# Nanobody substitutions against 3-hydroxybutyryl-CoA dehydratase

The target is a bacterial 3-hydroxybutyryl-CoA dehydratase, and the binder is a nanobody; each is numbered sequentially along the chain shown.

Target sequence: MLVGCLVPGVTKKITREKINKYAQASGDFNPLHIDEEFARKTVFKGTIAHGLLSAAYISEMMSNWLGESWLEGGELEVSFLHPVRSGDTITAGGKVIDISQNGSAEKIICEVYCQNQEGDLVIKGLCSCKINKYSKGV

Starting nanobody sequence: QVQLQESGGGLVQPGGSLRLSCAASGSISSSNVMGWYRQAPGKQRELVAAITAGGSTDYADSVKGRFTISRDNAKNTVYLQMNSLKPEDTAVYYCTAYDYFRSQFYWGQGTQVTVSS

Folding the sequences together gives this model.
């Protein structure tokens, strides 16, 4: 693994069904996400997905790539830059920007992001993970 | 707790300009959308303008070309530059913010703008 390595991305279609399932799972029933009449009167002019639903795709990308190491000690810091709506396609991606070693353990730091189908940056952030029990063996 | 404080309202002649400011204080996340609503007597509250943390803007059709929204992220402050003011712009202007992490809207108390000769 080298600095500059691209993280294998994920692409998701955001649907009304996914937003509603996230509301149920998270307990976040803010009408901004589920009530079109309420949301139309807001600065967003319609319902938007939960920010953390979109951030979860970054976590999915990292879990797919680093397996249990991500689940055990992955850390993620993000900023939300653009709303996501039902019908949007979101692509999570990332790049390794730093690798440090302490004995047999490595710590990687990645820049991570989500972009929509128009190329707008929806989320930007940093994540880190220690790789001393890499489940894939590679 | 988050508080929004508007300033810059007042009385102005038609064709004049005003600049509204709204400062957010408290524990608001930097991941937020800020904006302005207005409500004229006898009318429903309507969106005027909004700006994301990334700088994307949106405007009501009735103010496009005359109003400009901007923000200073370091100060958690949003501005509304209102040019070429018309009597129809007379309203109470409310600042609003949406915090993505807290999933919550905040509202200011409102500031009066009156456009009259």

All structures and binding outcomes described here are computed predictions, and none has been measured.

## 1. F101→W

On this prediction, F101→W would make binding stronger than in the baseline, here the starting nanobody. The mutant becomes the new baseline. Residue 101 lies in CDR3 of the binder, where the original phenylalanine packs against F80 of the target. The tryptophan keeps that contact and also reaches target residues L52 and V78. A likely reason is size: the larger aromatic surface covers more of a hydrophobic patch.

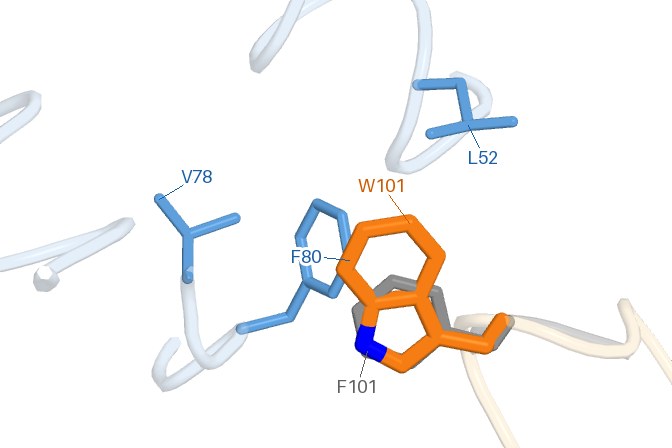
Close-up of F101→W, with the old side chain in gray, the new one in orange and target residues L52, V78 and F80 in blue. The close-ups each come from a single predicted structure, whose polar contacts are dashed; the text goes by what most predictions agree on, which may be fewer bonds.

## 2. S103→D

Versus the baseline, S103→D is predicted to bind far better, and it is carried forward. This CDR3 serine hydrogen-bonds to D28 and H33 of the target, while its backbone hydrogen-bonds to N30. The aspartate keeps the backbone bond and the one to H33, adds a side-chain hydrogen bond to N30, and packs against both N30 and H33. It also places a negative charge close to D28, which should be unfavorable. The inference is that the longer, acidic side chain suits polar N30 and H33 well enough to outweigh that repulsion.

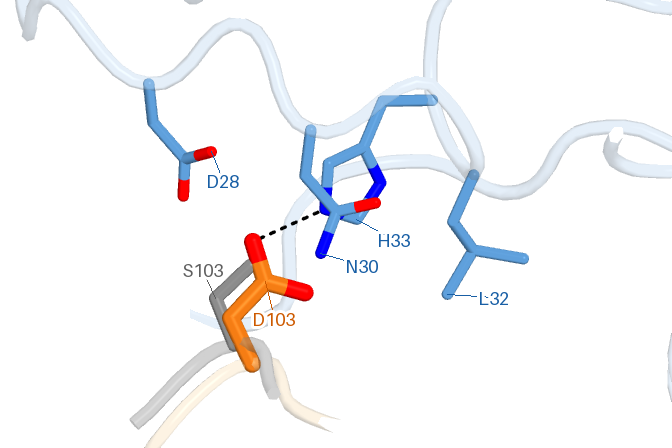
Close-up of S103→D with target residues D28, N30, L32 and H33.

## 3. V33→W

The V33→W mutant is flagged for a large drop in predicted affinity, so the baseline stands. V33 is a CDR1 residue that packs against F44 of the target. Tryptophan holds that contact and adds V43, and binder residue Y100 also gains packing on F44. The neighbors pay for it, however: Y37 loses both its hydrogen bond to the V43 backbone and its packing on V43, and F105 loses F44. The side chain is probably too bulky for this spot, displacing contacts that matter more than those it brings.

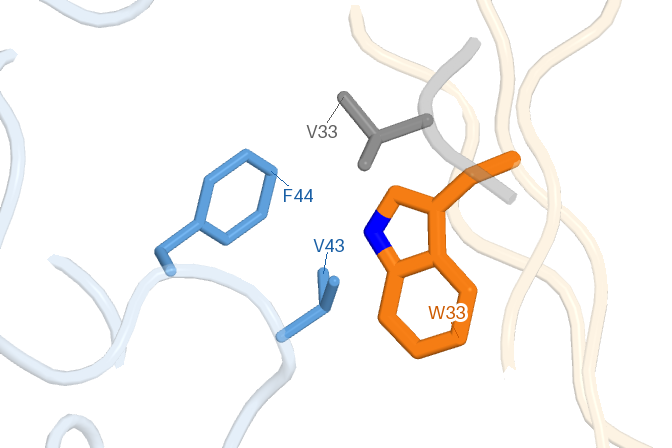
Close-up of V33→W with target residues V43 and F44.

## 4. S56→Y

Swap in S56→Y and the binder ends up with about the same predicted binding as the baseline, which is kept. S56 sits in CDR2 and makes only marginal contact with H82 of the target. Tyrosine packs against H82 and D120 instead. On paper this is a gain in contact, yet the prediction gives it no value, and the contacts do not explain why.

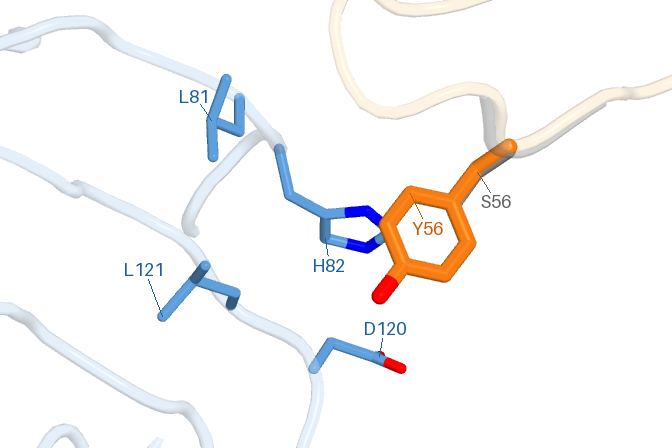
Close-up of S56→Y with target residues L81, H82, D120 and L121.

## 5. V33→D

Predicted affinity for the target after V33→D is about unchanged, and the substitution is not carried forward. The CDR1 position is the one tested with tryptophan, but the replacement is now small and acidic. D33 still packs against F44 of the target. Elsewhere in the binder, A53 now packs on L81, and G54 forms a backbone-to-backbone hydrogen bond with the same target residue. These gains may be offset by the cost of setting a charged group against a hydrophobic phenylalanine.

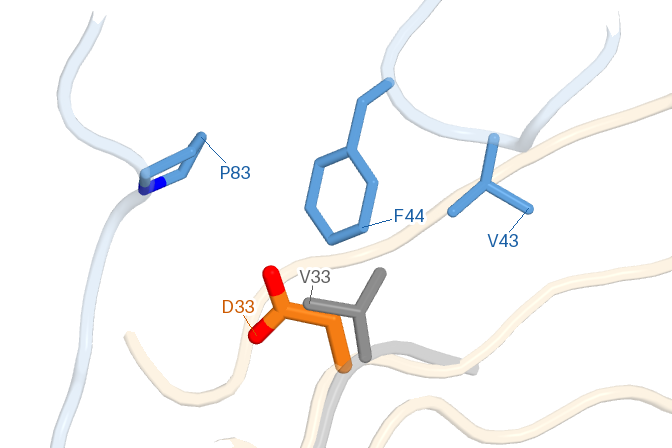
Close-up of V33→D with target residues V43, F44 and P83.

## 6. Y100→K

On this prediction, Y100→K would make binding far weaker, and the baseline remains in place. Y100 is a CDR3 residue whose aromatic ring packs against F80 of the target. The lysine that replaces it cannot be placed with confidence, so no dependable contact can be assigned to it. The likely loss is aromatic packing, which a flexible, positively charged chain is poorly suited to replace beside F80.

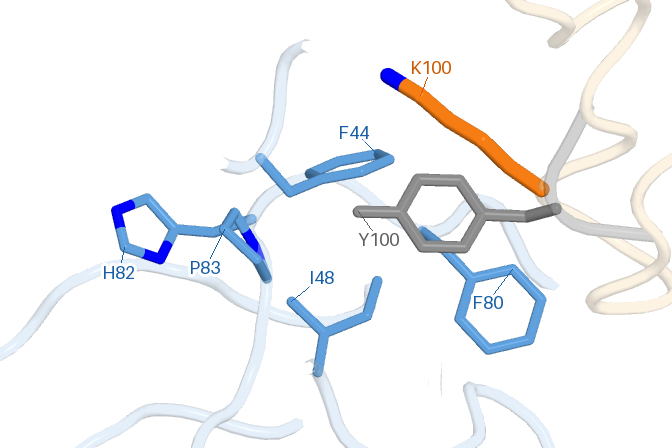
Close-up of Y100→K with target residues F44, I48, F80, H82 and P83.

## 7. S31→Y

Versus the baseline, S31→Y is predicted to bind worse and is set aside. S31, in CDR1, packs against F80 of the target and uses its side chain to hydrogen-bond to the F80 backbone. Tyrosine makes neither contact and packs against S79 instead. Although tyrosine also carries a hydroxyl, its much larger side chain probably cannot occupy the serine's place, so the hydrogen bond goes.

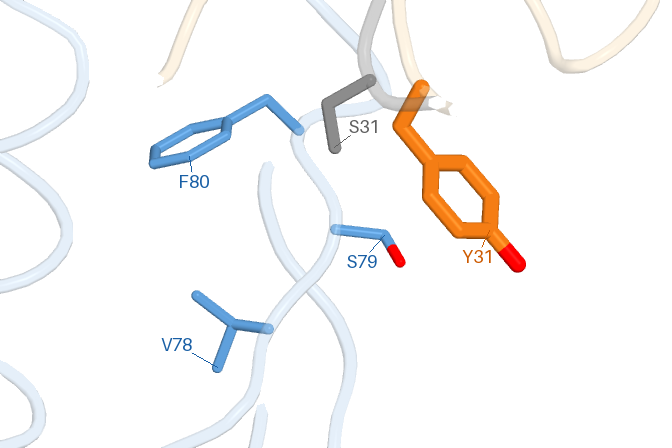
Close-up of S31→Y with target residues V78, S79 and F80.

## 8. N32→T/V33→D

The N32→T/V33→D double mutant passes with its predicted affinity flagged up, and it becomes the new baseline. Both residues are in CDR1. Position 32 has no steady contact with the target either before or after the change. D33 packs on F44, as valine does, and the same additions appear as with V33→D alone: A53 packs on L81, and G54 pairs with L81 through a backbone hydrogen bond.

Since V33→D by itself is predicted to be neutral, the improvement appears to depend on having threonine at 32 as well. N32→T has not been tried alone, however, and the contacts do not show what it contributes.

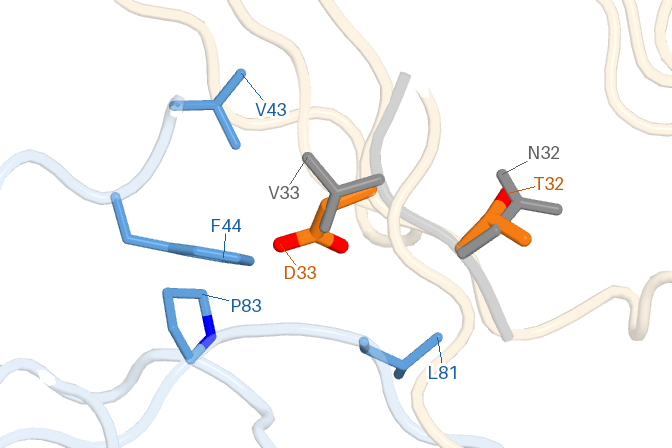
Close-up of N32→T/V33→D with target residues V43, F44, L81 and P83.

## 9. S31→G/S56→N

Swap in S31→G/S56→N and the binder ends up far weaker by prediction, so the baseline is unchanged. In CDR1, glycine has no side chain with which to keep serine's hydrogen bond to the F80 backbone, and it makes only slight contact with S79 and F80 of the target. In CDR2, N56 gains a hydrogen bond to H82, and D58 of the binder additionally packs on K45.

The pair was not separated, so neither substitution can be blamed with certainty. The lost contacts are all at position 31, which makes S31→G the likelier cause; S31→Y, which loses the same hydrogen bond, is also predicted to be worse.

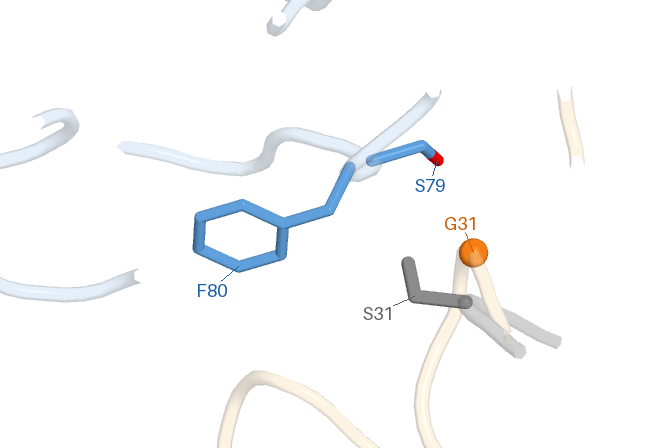
Close-up of S31→G, from the S31→G/S56→N mutant, with target residues S79 and F80.

## 10. D33→P

Predicted affinity for the target after D33→P is greatly reduced, and the baseline is retained. Proline at this CDR1 position packs against both V43 and F44 of the target, where aspartate packs on F44 alone. Y100 gains packing on F44 too. Against this, S31 gives up its hydrogen bond to the F80 backbone and its packing on F80, shifting to L81, while Y37 no longer packs on V43. Proline restricts the backbone, which may be what pulls S31 away from F80.

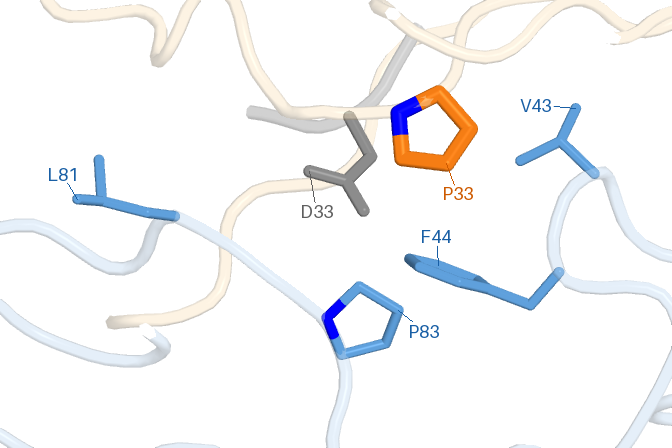
Close-up of D33→P with target residues V43, F44, L81 and P83.

## 11. Y100→H

On this prediction, Y100→H would make binding far weaker, and it is not adopted. Histidine is still aromatic and still packs against F80 of the target, as the CDR3 tyrosine does. W101 even gains a hydrogen bond to the V78 backbone. The listed contacts therefore do not account for the size of the loss. One possibility is that histidine's smaller, more polar ring is a poorer partner for hydrophobic F80, which would also fit the failure of lysine here.

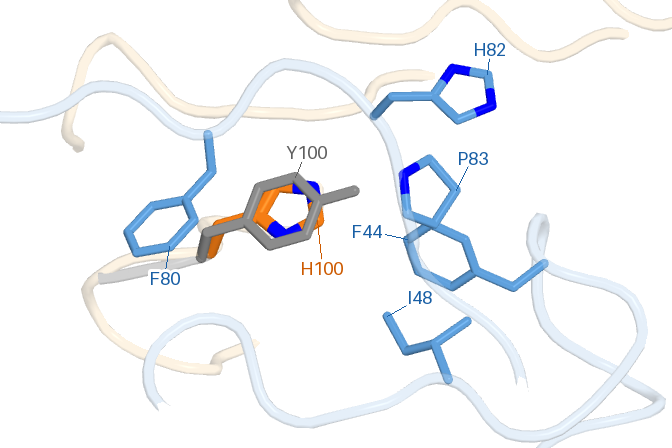
Close-up of Y100→H with target residues F44, I48, F80, H82 and P83.

## 12. T52→I

Versus the baseline, T52→I is predicted to bind far worse, and the baseline holds. T52 is a CDR2 residue whose side chain hydrogen-bonds to the backbone of L81 in the target. Isoleucine is similar in shape but has no hydroxyl, so that bond disappears; it packs against H82 and P83 instead. The added hydrophobic contact apparently does not make up for the missing hydrogen bond.

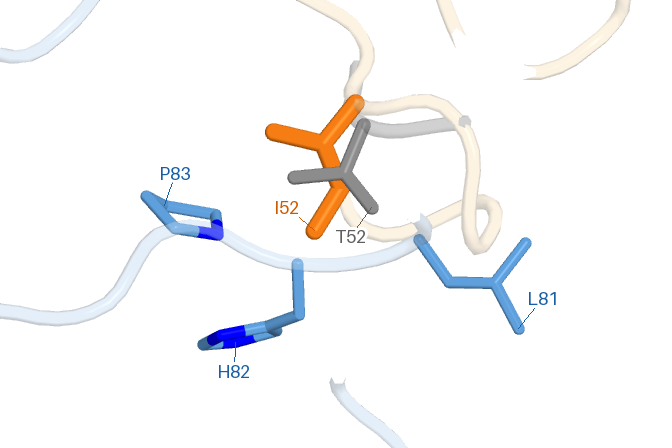
Close-up of T52→I with target residues L81, H82 and P83.

## 13. S56→Y

The S56→Y mutant, now built on the improved CDR1, has its predicted affinity flagged as about flat, and the baseline is kept. The CDR2 serine again makes only marginal contact with H82 of the target, and tyrosine again packs against it, this time without D120. The neutral result matches the earlier test of the same substitution. Extra aromatic contact with H82 seems to carry little weight, for reasons the contacts do not reveal.

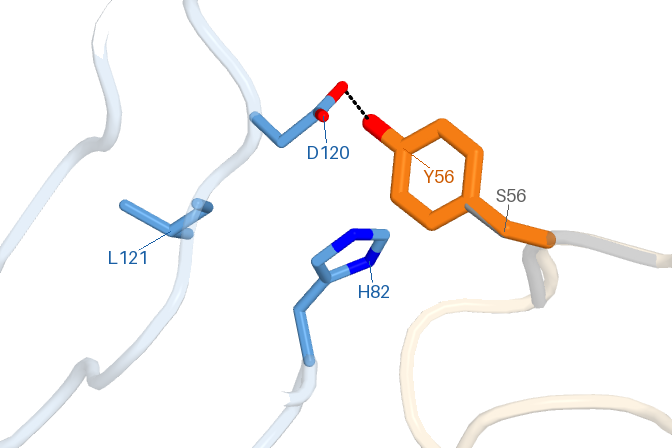
Close-up of S56→Y on the current baseline with target residues H82, D120 and L121.

## 14. G35→W/A53→L

Swap in G35→W/A53→L and the binder ends up weaker by prediction, so neither substitution is carried forward. W35, in CDR1, packs on V43 of the target, which glycine only grazes. L53, in CDR2, packs on L81 just as alanine does, and W101 gains a hydrogen bond to the V78 backbone. The losses fall on other binder residues: D33 no longer packs on F44, and Y37 loses its hydrogen bond to the K41 backbone and its packing on V43. Crowding from the added bulk is a plausible cause, but the two substitutions were not tested apart.

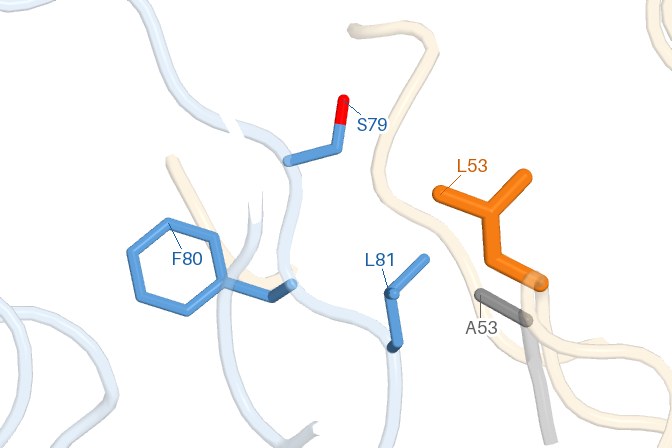
Close-up of A53→L, from the G35→W/A53→L mutant, with target residues S79, F80 and L81.

## 15. F105→P

Predicted affinity for the target after F105→P is greatly reduced, and the baseline stays as it is. F105, in CDR3, packs against L32, T42 and F44 of the target. Proline loses all three and makes only slight contact with N30. D103 also loses its side-chain hydrogen bond to N30, although Y98 gains packing on I48. The most likely reason is the loss of a large aromatic side chain that proline is too small to replace.

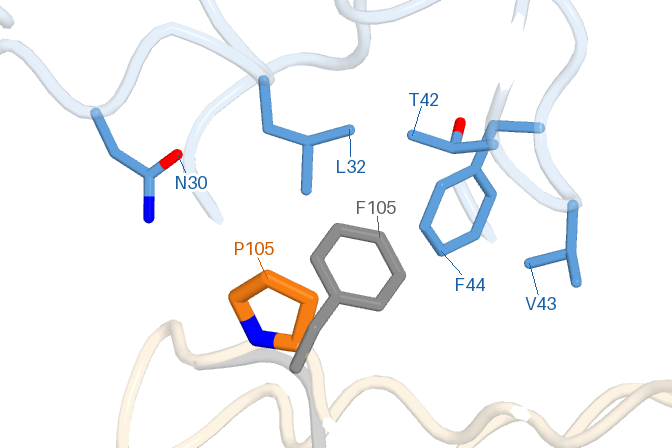
Close-up of F105→P with target residues N30, L32, T42, V43 and F44.

## Overall best design

The best design is the mutant carrying N32→T, V33→D, F101→W and S103→D. It is predicted to bind far better than the starting nanobody, and its modelled interface is confident.

Final nanobody sequence: QVQLQESGGGLVQPGGSLRLSCAASGSISSSTDMGWYRQAPGKQRELVAAITAGGSTDYADSVKGRFTISRDNAKNTVYLQMNSLKPEDTAVYYCTAYDYWRDQFYWGQGTQVTVSS

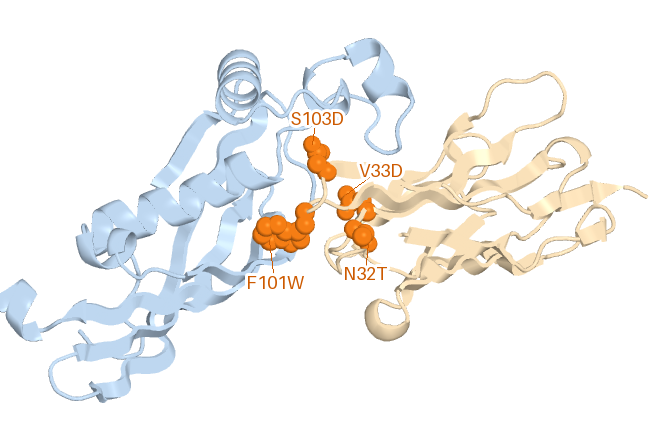
The whole final complex, with the target in pale blue, the binder in pale orange and the side chains that differ from the start as orange spheres.

## What this target wants from a binder

The predictions favor an aromatic CDR3 against the target's hydrophobic surface. Tryptophan at 101 suits L52, V78 and F80. Tyrosine at 100 is preferred beside F80, where both lysine and histidine are costly. Phenylalanine at 105 covers L32, T42 and F44, and proline there is strongly disfavored. Among these aromatics, position 103 favors an acidic side chain that can hydrogen-bond with N30 and H33, despite the nearby charge of D28.

Small polar residues are favored where they reach the target's backbone: serine at 31 for F80 and threonine at 52 for L81. Tyrosine at 31 and isoleucine at 52 both lose the hydrogen bond and are predicted to be worse. Glycine at 31 is doubtful too, though it was tested only alongside S56→N.

Position 33 tolerates valine or aspartate, but not tryptophan or proline. Aspartate is predicted to help only together with threonine at 32, whose own effect is unknown. Position 56 offers little, since tyrosine there is neutral on two baselines. Added bulk at 35 and 53 is best treated with caution, as the two were changed only together.

Y37, L47, A50, D58 and Y98 also contact the target in the final model, including a salt bridge from D58 to K45. None of them was varied, so keeping them is a reasonable default rather than a tested lesson. Overall, the predictions favor adding contact only where it leaves neighboring contacts intact.